# Mutating a nanobody against a stress-response A/B barrel protein

The target was a stress-response A/B barrel domain-containing protein from Verrucomicrobiae, and the sequence used may cover only one domain of it. The site combined a helical surface with an adjacent strand. All structures and binding outcomes here came from computation, and none from measurement.

Target sequence: MIHYIAFYTLKDGVTSENIEEMIRMSRSRLLKINEAHNVRSGRTIQEKSEFPFFVSADFESMDKLAIFREDPQNLKFEREVIQPHTKDCKEYLFETEPGKDIKYS

Starting nanobody (VHH) sequence: EVQLQASGGGLVQAGGSLRLSCAASGSDIYVLSMAWYRQSPGKERELVAKSFGGGTRYADSVKGRFTISNDAAKNTVDLQMNSLKPEDTAVYYCNAVVVPLRGGLFVLEDVWGQGTQVTVSS

Folding the sequences together gives this model.
Amino acid sequence: MIHYIAFYTLKDGVTSENIEEMIRMSRSRLLKINEAHNVRSGRTIQEKSEFPFFVSADFESMDKLAIFREDPQNLKFEREVIQPHTKDCKEYLFETEPGKDIKYS
Amino acid sequence: EVQLQASGGGLVQAGGSLRLSCAASGSDIYVLSMAWYRQSPGKERELVAKSFGGGTRYADSVKGRFTISNDAAKNTVDLQMNSLKPEDTAVYYCNAVVVPLRGGLFVLEDVWGQGTQVTVSS
Repeated sequence: MIHYIAFYTLKDGVTSENIEEMIRMSRSRLLKINEAHNVRSGRTIQEKSEFPFFVSADFESMDKLAIFREDPQNLKFEREVIQPHTKDCKEYLFETEPGKDIKYS
Repeated sequence: EVQLQASGGGLVQAGGSLRLSCAASGSDIYVLSMAWYRQSPGKERELVAKSFGGGTRYADSVKGRFTISNDAAKNTVDLQMNSLKPEDTAVYYCNAVVVPLRGGLFVLEDVWGQGTQVTVSS
């Protein structure tokens, strides 16, 4: 299993209501993608945060992550939610099961 | 450090063919996708074709004429361009999304090659 986390910075003027919709849309779009497991998103509870919004998921392999990134639902999520509200993204990957092949499954 | 080496551009008459090739070099990397983009003067860079685990994507303007193929073991991608039209004239850029596997932090990176000119004369 690979754990994927994307941290986002927000554009100026993004409201609390915008962030709540971003969370709802992440669920409605990304939960439909078979390759992505345990999809989560959330907002910071801290008054000031470098990354006030995140999306995370688990993948069986790097190949499954690549399929997820190109899935039509993820592309719609990027176009409808990420592009209008965010200005930067940092994407991190973690191996959660050492010794297993993470490239292919 | 990951580098992309692209080749195969040139001048060709309309209806002709060219084959572009691109190789990603670097130790201990995983390549999530490789793609070709193109840019004409005064226009934004646009996706032409992308190859990734389990699939490909093409711009509508090149479907049926261009074919992307990859060799994951060698981290190379080729673009076969058939039935070329003058509107295909552009600088073509190779792109890869990679994950360096050494060090303590695995981060997705976009890497770009130098452009190669493709010119299609009428």

Numbering runs sequentially along each chain and follows no antibody scheme. In the starting model, the binder's CDR1 and CDR2 faced the target's helical surface, around Met62 to Glu70, while CDR3 ran along the target strand at Glu91 to Leu93. A script chose the binder mutations, and each mutant was built on and compared with the incumbent, the best design up to that point.

## 1. Phe52→Asp/Gly53→Asp

Phe52→Asp/Gly53→Asp, within CDR2, was predicted to strongly disfavor binding. Phe52 had rested against target Ala66, Ile67 and Glu70, with Gly53 grazing Asp63, Ala66 and Ile67. The mutant could not be placed reliably on the target. Removing an aromatic ring and bringing negative charges near the target's Asp63 and Glu70 were both plausible causes. The starting design remained the incumbent.

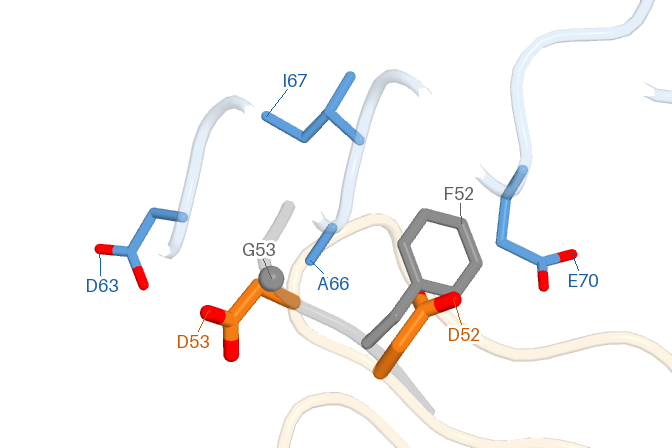
Phe52→Asp/Gly53→Asp beside target Asp63, Ala66, Ile67 and Glu70, with old side chains in gray, new ones in orange and target residues in blue. Each close-up shows one of several predicted models, with close polar atoms joined by dashes; a bond that most other predictions lack is treated as absent in the text.

## 2. Leu101→Arg/Val107→Phe

For Leu101→Arg/Val107→Phe, in CDR3, predicted affinity was higher than the incumbent's. Leu101 had only brushed target Lys103, whereas Arg101 lay against target Tyr104. Phe107 kept the valine's contact with target Tyr92, and binder Tyr30 lost its packing against Lys103. Arginine and phenylalanine can both pair well with a tyrosine ring, so either might have helped. Both mutations were carried forward.

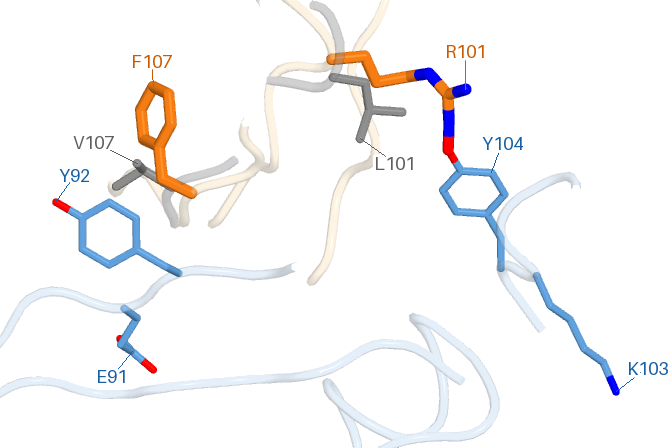
Leu101→Arg/Val107→Phe with target Glu91, Tyr92, Lys103 and Tyr104.

## 3. Leu32→Asp/Phe106→Tyr

In silico, Leu32→Asp/Phe106→Tyr lowered affinity sharply. Leu32, in CDR1, had covered target Met62, Leu65 and Ala66. Phe106, in CDR3, had touched target Leu93 and Ile102 and shared a backbone hydrogen bond with Leu93. No dependable binding mode emerged for the mutant. Burying a carboxylate on a nonpolar patch is costly, which made Asp32 the likelier culprit, though this pair could not establish that. Neither mutation was kept.

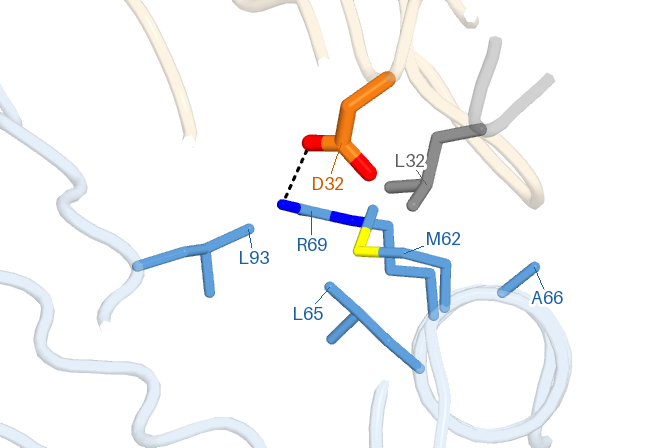
Leu32→Asp with target Met62, Leu65, Ala66, Arg69 and Leu93.

## 4. Tyr30→Trp/Gly53→Asn

The computed call for Tyr30→Trp/Gly53→Asn was that binding went down. In CDR1, Tyr30 had contacted target Met62 and Tyr104 and hydrogen-bonded to Asp63. Trp30 kept Met62 and reached Ile102, but gave up the other interactions. In CDR2, Asn53 made its own hydrogen bond to Asp63, where glycine had made only light contact. Binder Leu108 also lost its backbone hydrogen bond to target Glu91. The new contacts apparently did not repay the losses, and the incumbent stood.

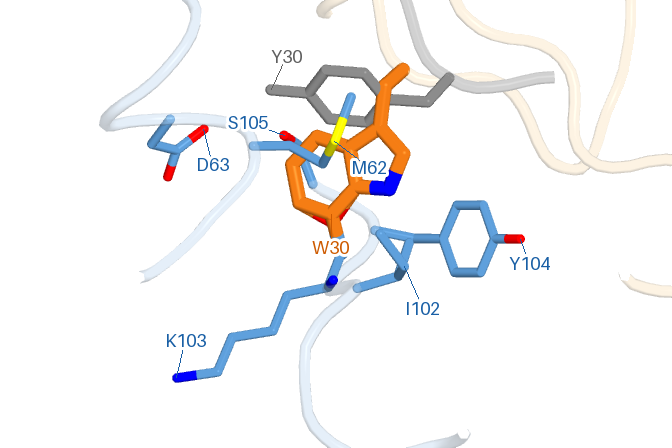
Tyr30→Trp with target Met62, Asp63 and Ile102 through Ser105.

## 5. Lys50→Arg/Leu105→Arg

Lys50→Arg/Leu105→Arg strongly disfavored binding in the model. Lys50, in CDR2, had formed a salt bridge with target Glu70, while Leu105, in CDR3, had scarcely reached target Phe94. The mutant's position on the target was uncertain. Arginine preserves lysine's charge, but its broader head may not have fitted at position 50, and the added charge at 105 could also have been responsible. The pair was dropped.

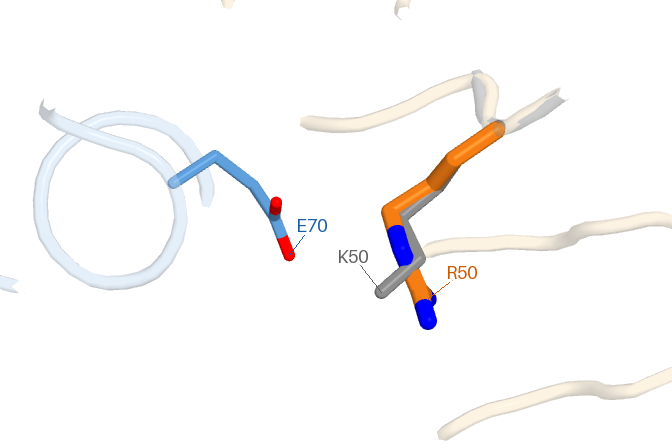
Lys50→Arg near target Glu70, with the mutant overlaid on the earlier design's pose.

## 6. Phe106→Tyr

With Phe106→Tyr alone, predicted affinity fell below the incumbent's. This CDR3 residue kept its backbone hydrogen bond to target Leu93 but no longer packed against Leu93 or Ile102. Its neighbor Phe107 also lost contact with target Tyr92. In this background, the added hydroxyl seemed to unsettle the loop's side chains, and it was not retained. The milder outcome suggested that Asp32 had contributed to the large drop in mutant 3.

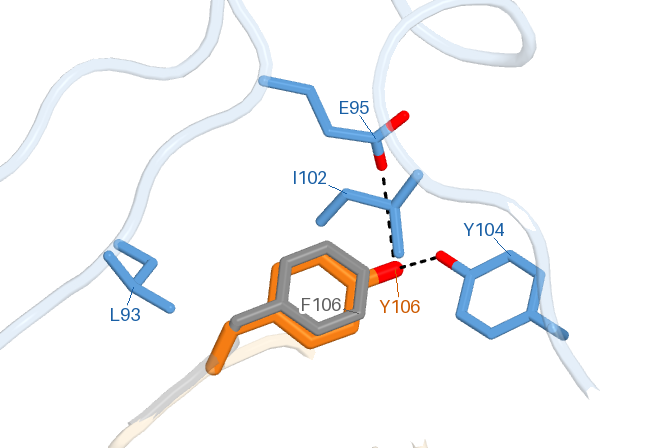
Phe106→Tyr with target Leu93, Glu95, Ile102 and Tyr104.

## 7. Gly53→Ala/Gly55→Arg

In silico, Gly53→Ala/Gly55→Arg raised affinity. In CDR2, Ala53 turned glycine's glancing contact into packing against target Asp63 and Ile67. Arg55 also leaned on Ile67, whereas Gly55 had made no consistent contact. A methyl group and the aliphatic stem of an arginine plausibly covered more of the helix, though their contributions could not be separated. This mutant became the incumbent.

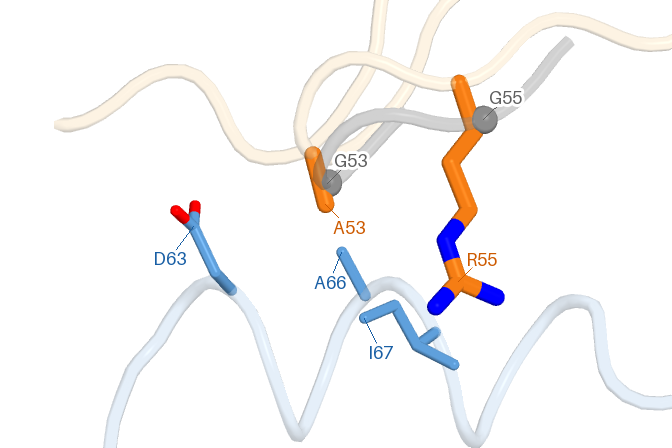
Gly53→Ala/Gly55→Arg with target Asp63, Ala66 and Ile67.

## 8. Tyr30→Arg/Phe52→Leu

The prediction for Tyr30→Arg/Phe52→Leu was that binding went far down. Tyr30, in CDR1, had touched target Met62 and hydrogen-bonded to Asp63, and Phe52, in CDR2, had spanned target Ala66, Ile67 and Glu70. Without these rings, no trustworthy complex was obtained. Arginine could in principle pair with Asp63, and leucine is still hydrophobic, so a loss of shape fit was a possible explanation. Both mutations were discarded.

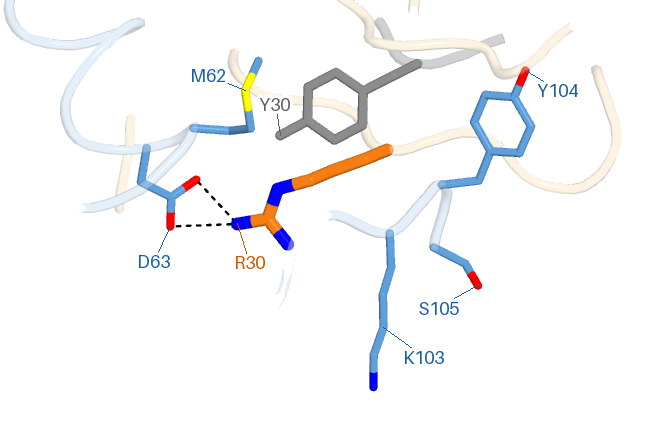
Tyr30→Arg with target Met62, Asp63, Lys103, Tyr104 and Ser105.

## 9. Phe106→Tyr

Phe106→Tyr, now made in a binder carrying Ala53 and Arg55, was predicted to favor binding. Like the phenylalanine, Tyr106 kept both the backbone hydrogen bond and the packing with target Leu93. That packing had been lost in mutant 6, so the altered CDR2 may have changed how CDR3 settled. No new contact explained the gain. Tyr106 was carried forward.

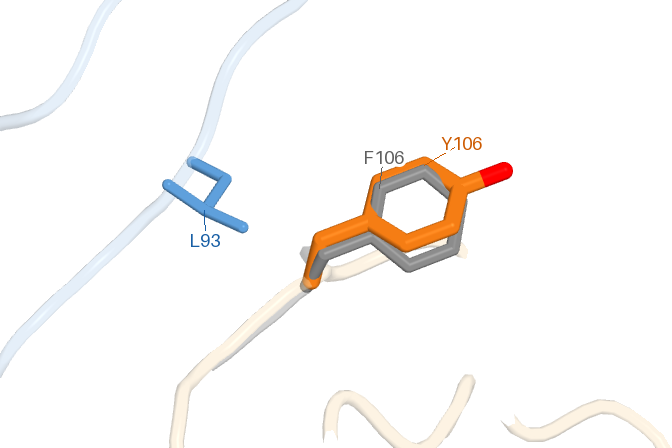
Phe106→Tyr beside target Leu93.

## 10. Ala53→Gly/Arg57→Leu

For Ala53→Gly/Arg57→Leu, both in CDR2, modelled affinity was lower than the incumbent's. Gly53 only skimmed the helix where alanine had sat against target Asp63 and Ile67. Leu57 made no lasting contact, forfeiting the arginine's salt bridge to target Glu70. Binder Arg55 gained a salt bridge with target Glu35, but this apparently did not compensate. Either loss could have mattered, and the incumbent was unchanged.

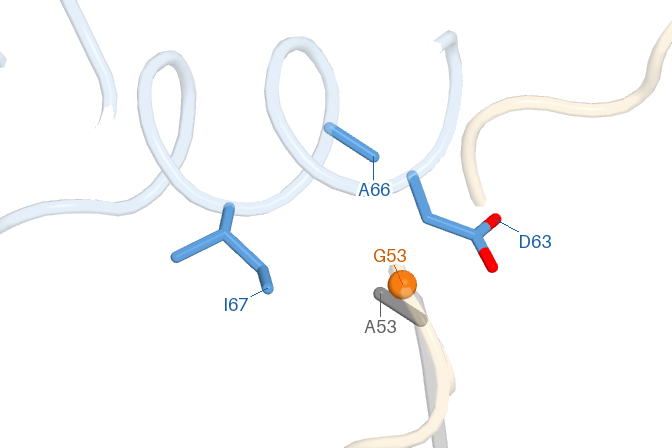
Ala53→Gly with target Asp63, Ala66 and Ile67.

## 11. Leu108→Tyr

In silico, Leu108→Tyr lowered affinity. Leu108, in CDR3, had nestled among target Arg69, Glu91 and Leu93, with a backbone hydrogen bond to Glu91. Tyr108 reached target Tyr4 and Leu65 and still touched Arg69 and Glu91, but lost both Leu93 and that bond. Binder Arg57 gained a hydrogen bond to the backbone of target Glu70. The larger ring probably displaced the loop from the strand, and leucine was retained.

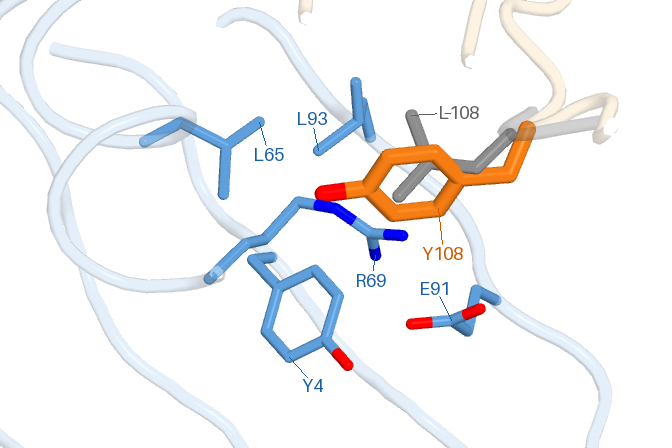
Leu108→Tyr with target Tyr4, Leu65, Arg69, Glu91 and Leu93.

## 12. Tyr30→Asp/Phe52→Pro

The computed call for Tyr30→Asp/Phe52→Pro was a steep drop in binding. Tyr30 had joined CDR1 to target Met62, Asp63 and Tyr104, and Phe52 had joined CDR2 to target Ala66, Ile67 and Glu70. The mutant had no well-defined placement. Aspartate could repel Asp63, while proline offers much less surface than phenylalanine and constrains the backbone. Neither mutation went forward.

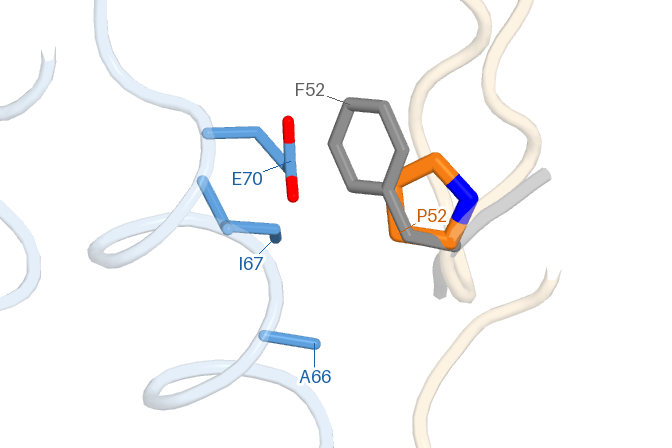
Phe52→Pro with target Ala66, Ile67 and Glu70.

## 13. Leu32→Asn/Phe52→Leu

Leu32→Asn/Phe52→Leu was predicted to weigh heavily against binding. Leu32 in CDR1 and Phe52 in CDR2 had together covered target Leu65, Ala66, Ile67 and Glu70, and the mutant gave no credible docked structure. Asparagine is uncharged but still polar, so it was probably a poor partner for Leu65 and Ala66. Leu52 had also been present in mutant 8, leaving both mutations suspect. The incumbent stayed.

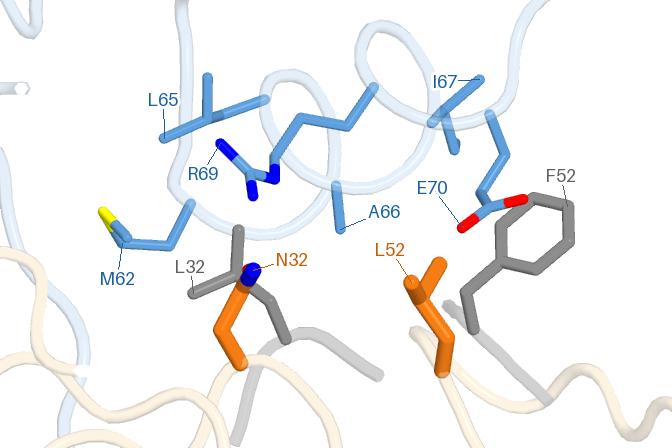
Leu32→Asn/Phe52→Leu with target Met62, Leu65, Ala66, Ile67, Arg69 and Glu70.

## 14. Leu32→Phe/Ala53→Val

Predicted affinity for Leu32→Phe/Ala53→Val was lower than the incumbent's. In CDR1, Phe32 added target Met62 and Arg69 to the leucine's contacts with Leu65 and Ala66. In CDR2, Val53 added Ala66 to the alanine's Asp63 and Ile67, and Arg57 gained a hydrogen bond to the backbone of target Glu70. However, binder Phe52 came away from Ala66 and Ile67, and binder Phe107 from target Tyr92. The extra bulk seemed to push other side chains off the surface, and the pair was rejected.

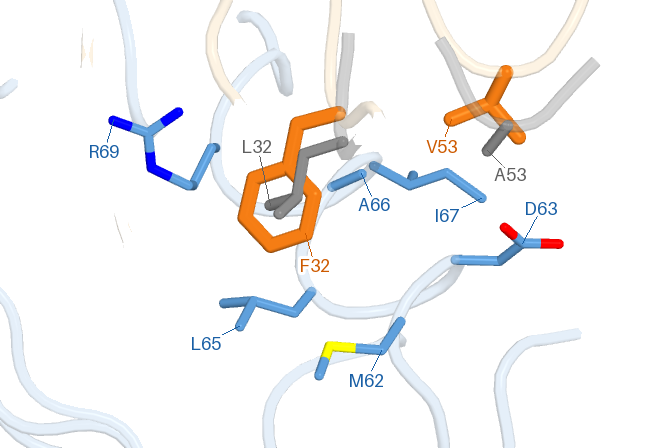
Leu32→Phe/Ala53→Val with target Met62, Asp63, Leu65, Ala66, Ile67 and Arg69.

## 15. Lys50→Asn/Tyr106→Phe

In silico, Lys50→Asn/Tyr106→Phe cut affinity greatly. In CDR2, Asn50 offered target Glu70 a hydrogen bond in place of the lysine's salt bridge and packing. In CDR3, Phe106 merely brushed target Tyr92 and Leu93, losing the packing and backbone bond with Leu93. Earlier Phe106 designs had held that bond, so its loss may have reflected a wider shift caused by Asn50. Lys50 and Tyr106 were kept.

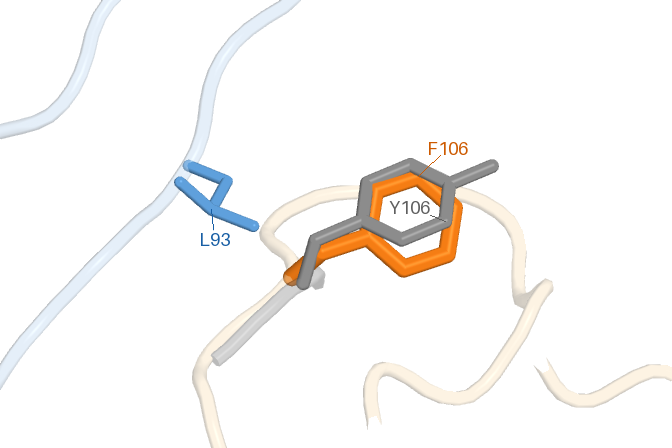
Tyr106→Phe beside target Leu93.

## 16. Val97→Trp

The modelled call for Val97→Trp was that binding fell sharply. Val97, in CDR3, had been only just in reach of target Arg69, whereas Trp97 pressed against both Leu65 and Arg69. Binder Tyr30 gained contact with target Lys103 and binder Tyr106 with target Ile102, but Phe107 lost Tyr92. The indole may have wedged the interface into a poorer arrangement, although the contacts did not account for so large a drop. Valine was retained.

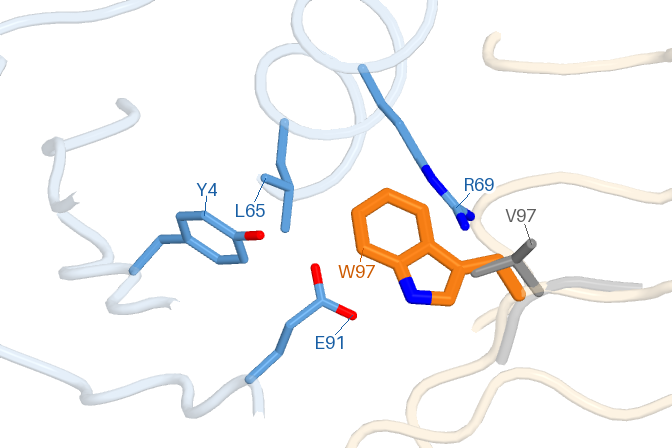
Val97→Trp with target Tyr4, Leu65, Arg69 and Glu91.

## The final design

The best design overall was mutant 9, carrying Gly53→Ala/Gly55→Arg/Leu101→Arg/Phe106→Tyr/Val107→Phe. It was predicted to bind far better than the starting nanobody, with moderate confidence in the modelled interface.

Final sequence: EVQLQASGGGLVQAGGSLRLSCAASGSDIYVLSMAWYRQSPGKERELVAKSFAGRTRYADSVKGRFTISNDAAKNTVDLQMNSLKPEDTAVYYCNAVVVPRRGGLYFLEDVWGQGTQVTVSS

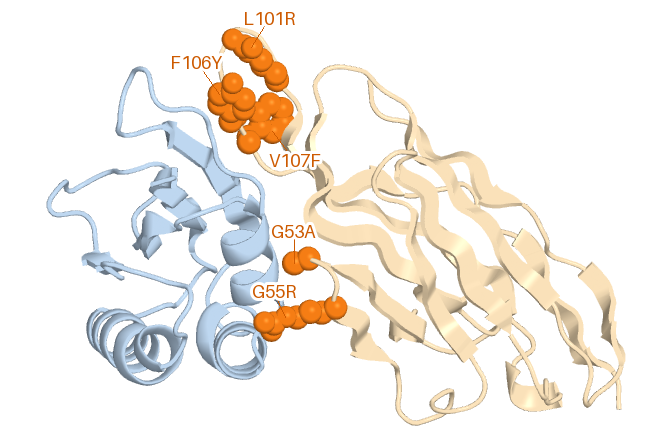
The whole final complex, with the target in pale blue, the binder in pale orange and side chains that differ from the start as orange spheres.

## What the predictions favored for this target

Against the helix, the predictions favored a close, largely nonpolar fit. Binder Tyr30 supplied a ring for target Met62 and Tyr104 and a hydrogen bond to Asp63. Binder Leu32 covered target Leu65 and Ala66, while binder Phe52 spanned Ala66, Ile67 and Glu70. A small alanine at 53 and an arginine at 55 added packing on Ile67, and binder Lys50 and Arg57 met target Glu70 with positive charge. These positions were only mutated in pairs, so their individual importance remained an inference.

Along the strand, the favored CDR3 kept backbone hydrogen bonds from binder Tyr106 to target Leu93 and from binder Leu108 to target Glu91. Binder Phe107 lay against target Tyr92, and binder Val99 bridged target Met62 and Leu93. Tyrosine was preferred at 106 only once Ala53 and Arg55 were present. Arg101 arrived together with Phe107, but its contact with target Tyr104 did not persist in the final model.

The predictions argued against mutants that put polar residues at binder position 32, replaced Tyr30 or Phe52, or altered the basic residues facing target Glu70. They also disfavored large rings at 97 and 108 and the combined enlargement of 32 and 53. Those bulkier side chains all reached more of the target, yet each such mutant lost established contacts and had lower predicted affinity.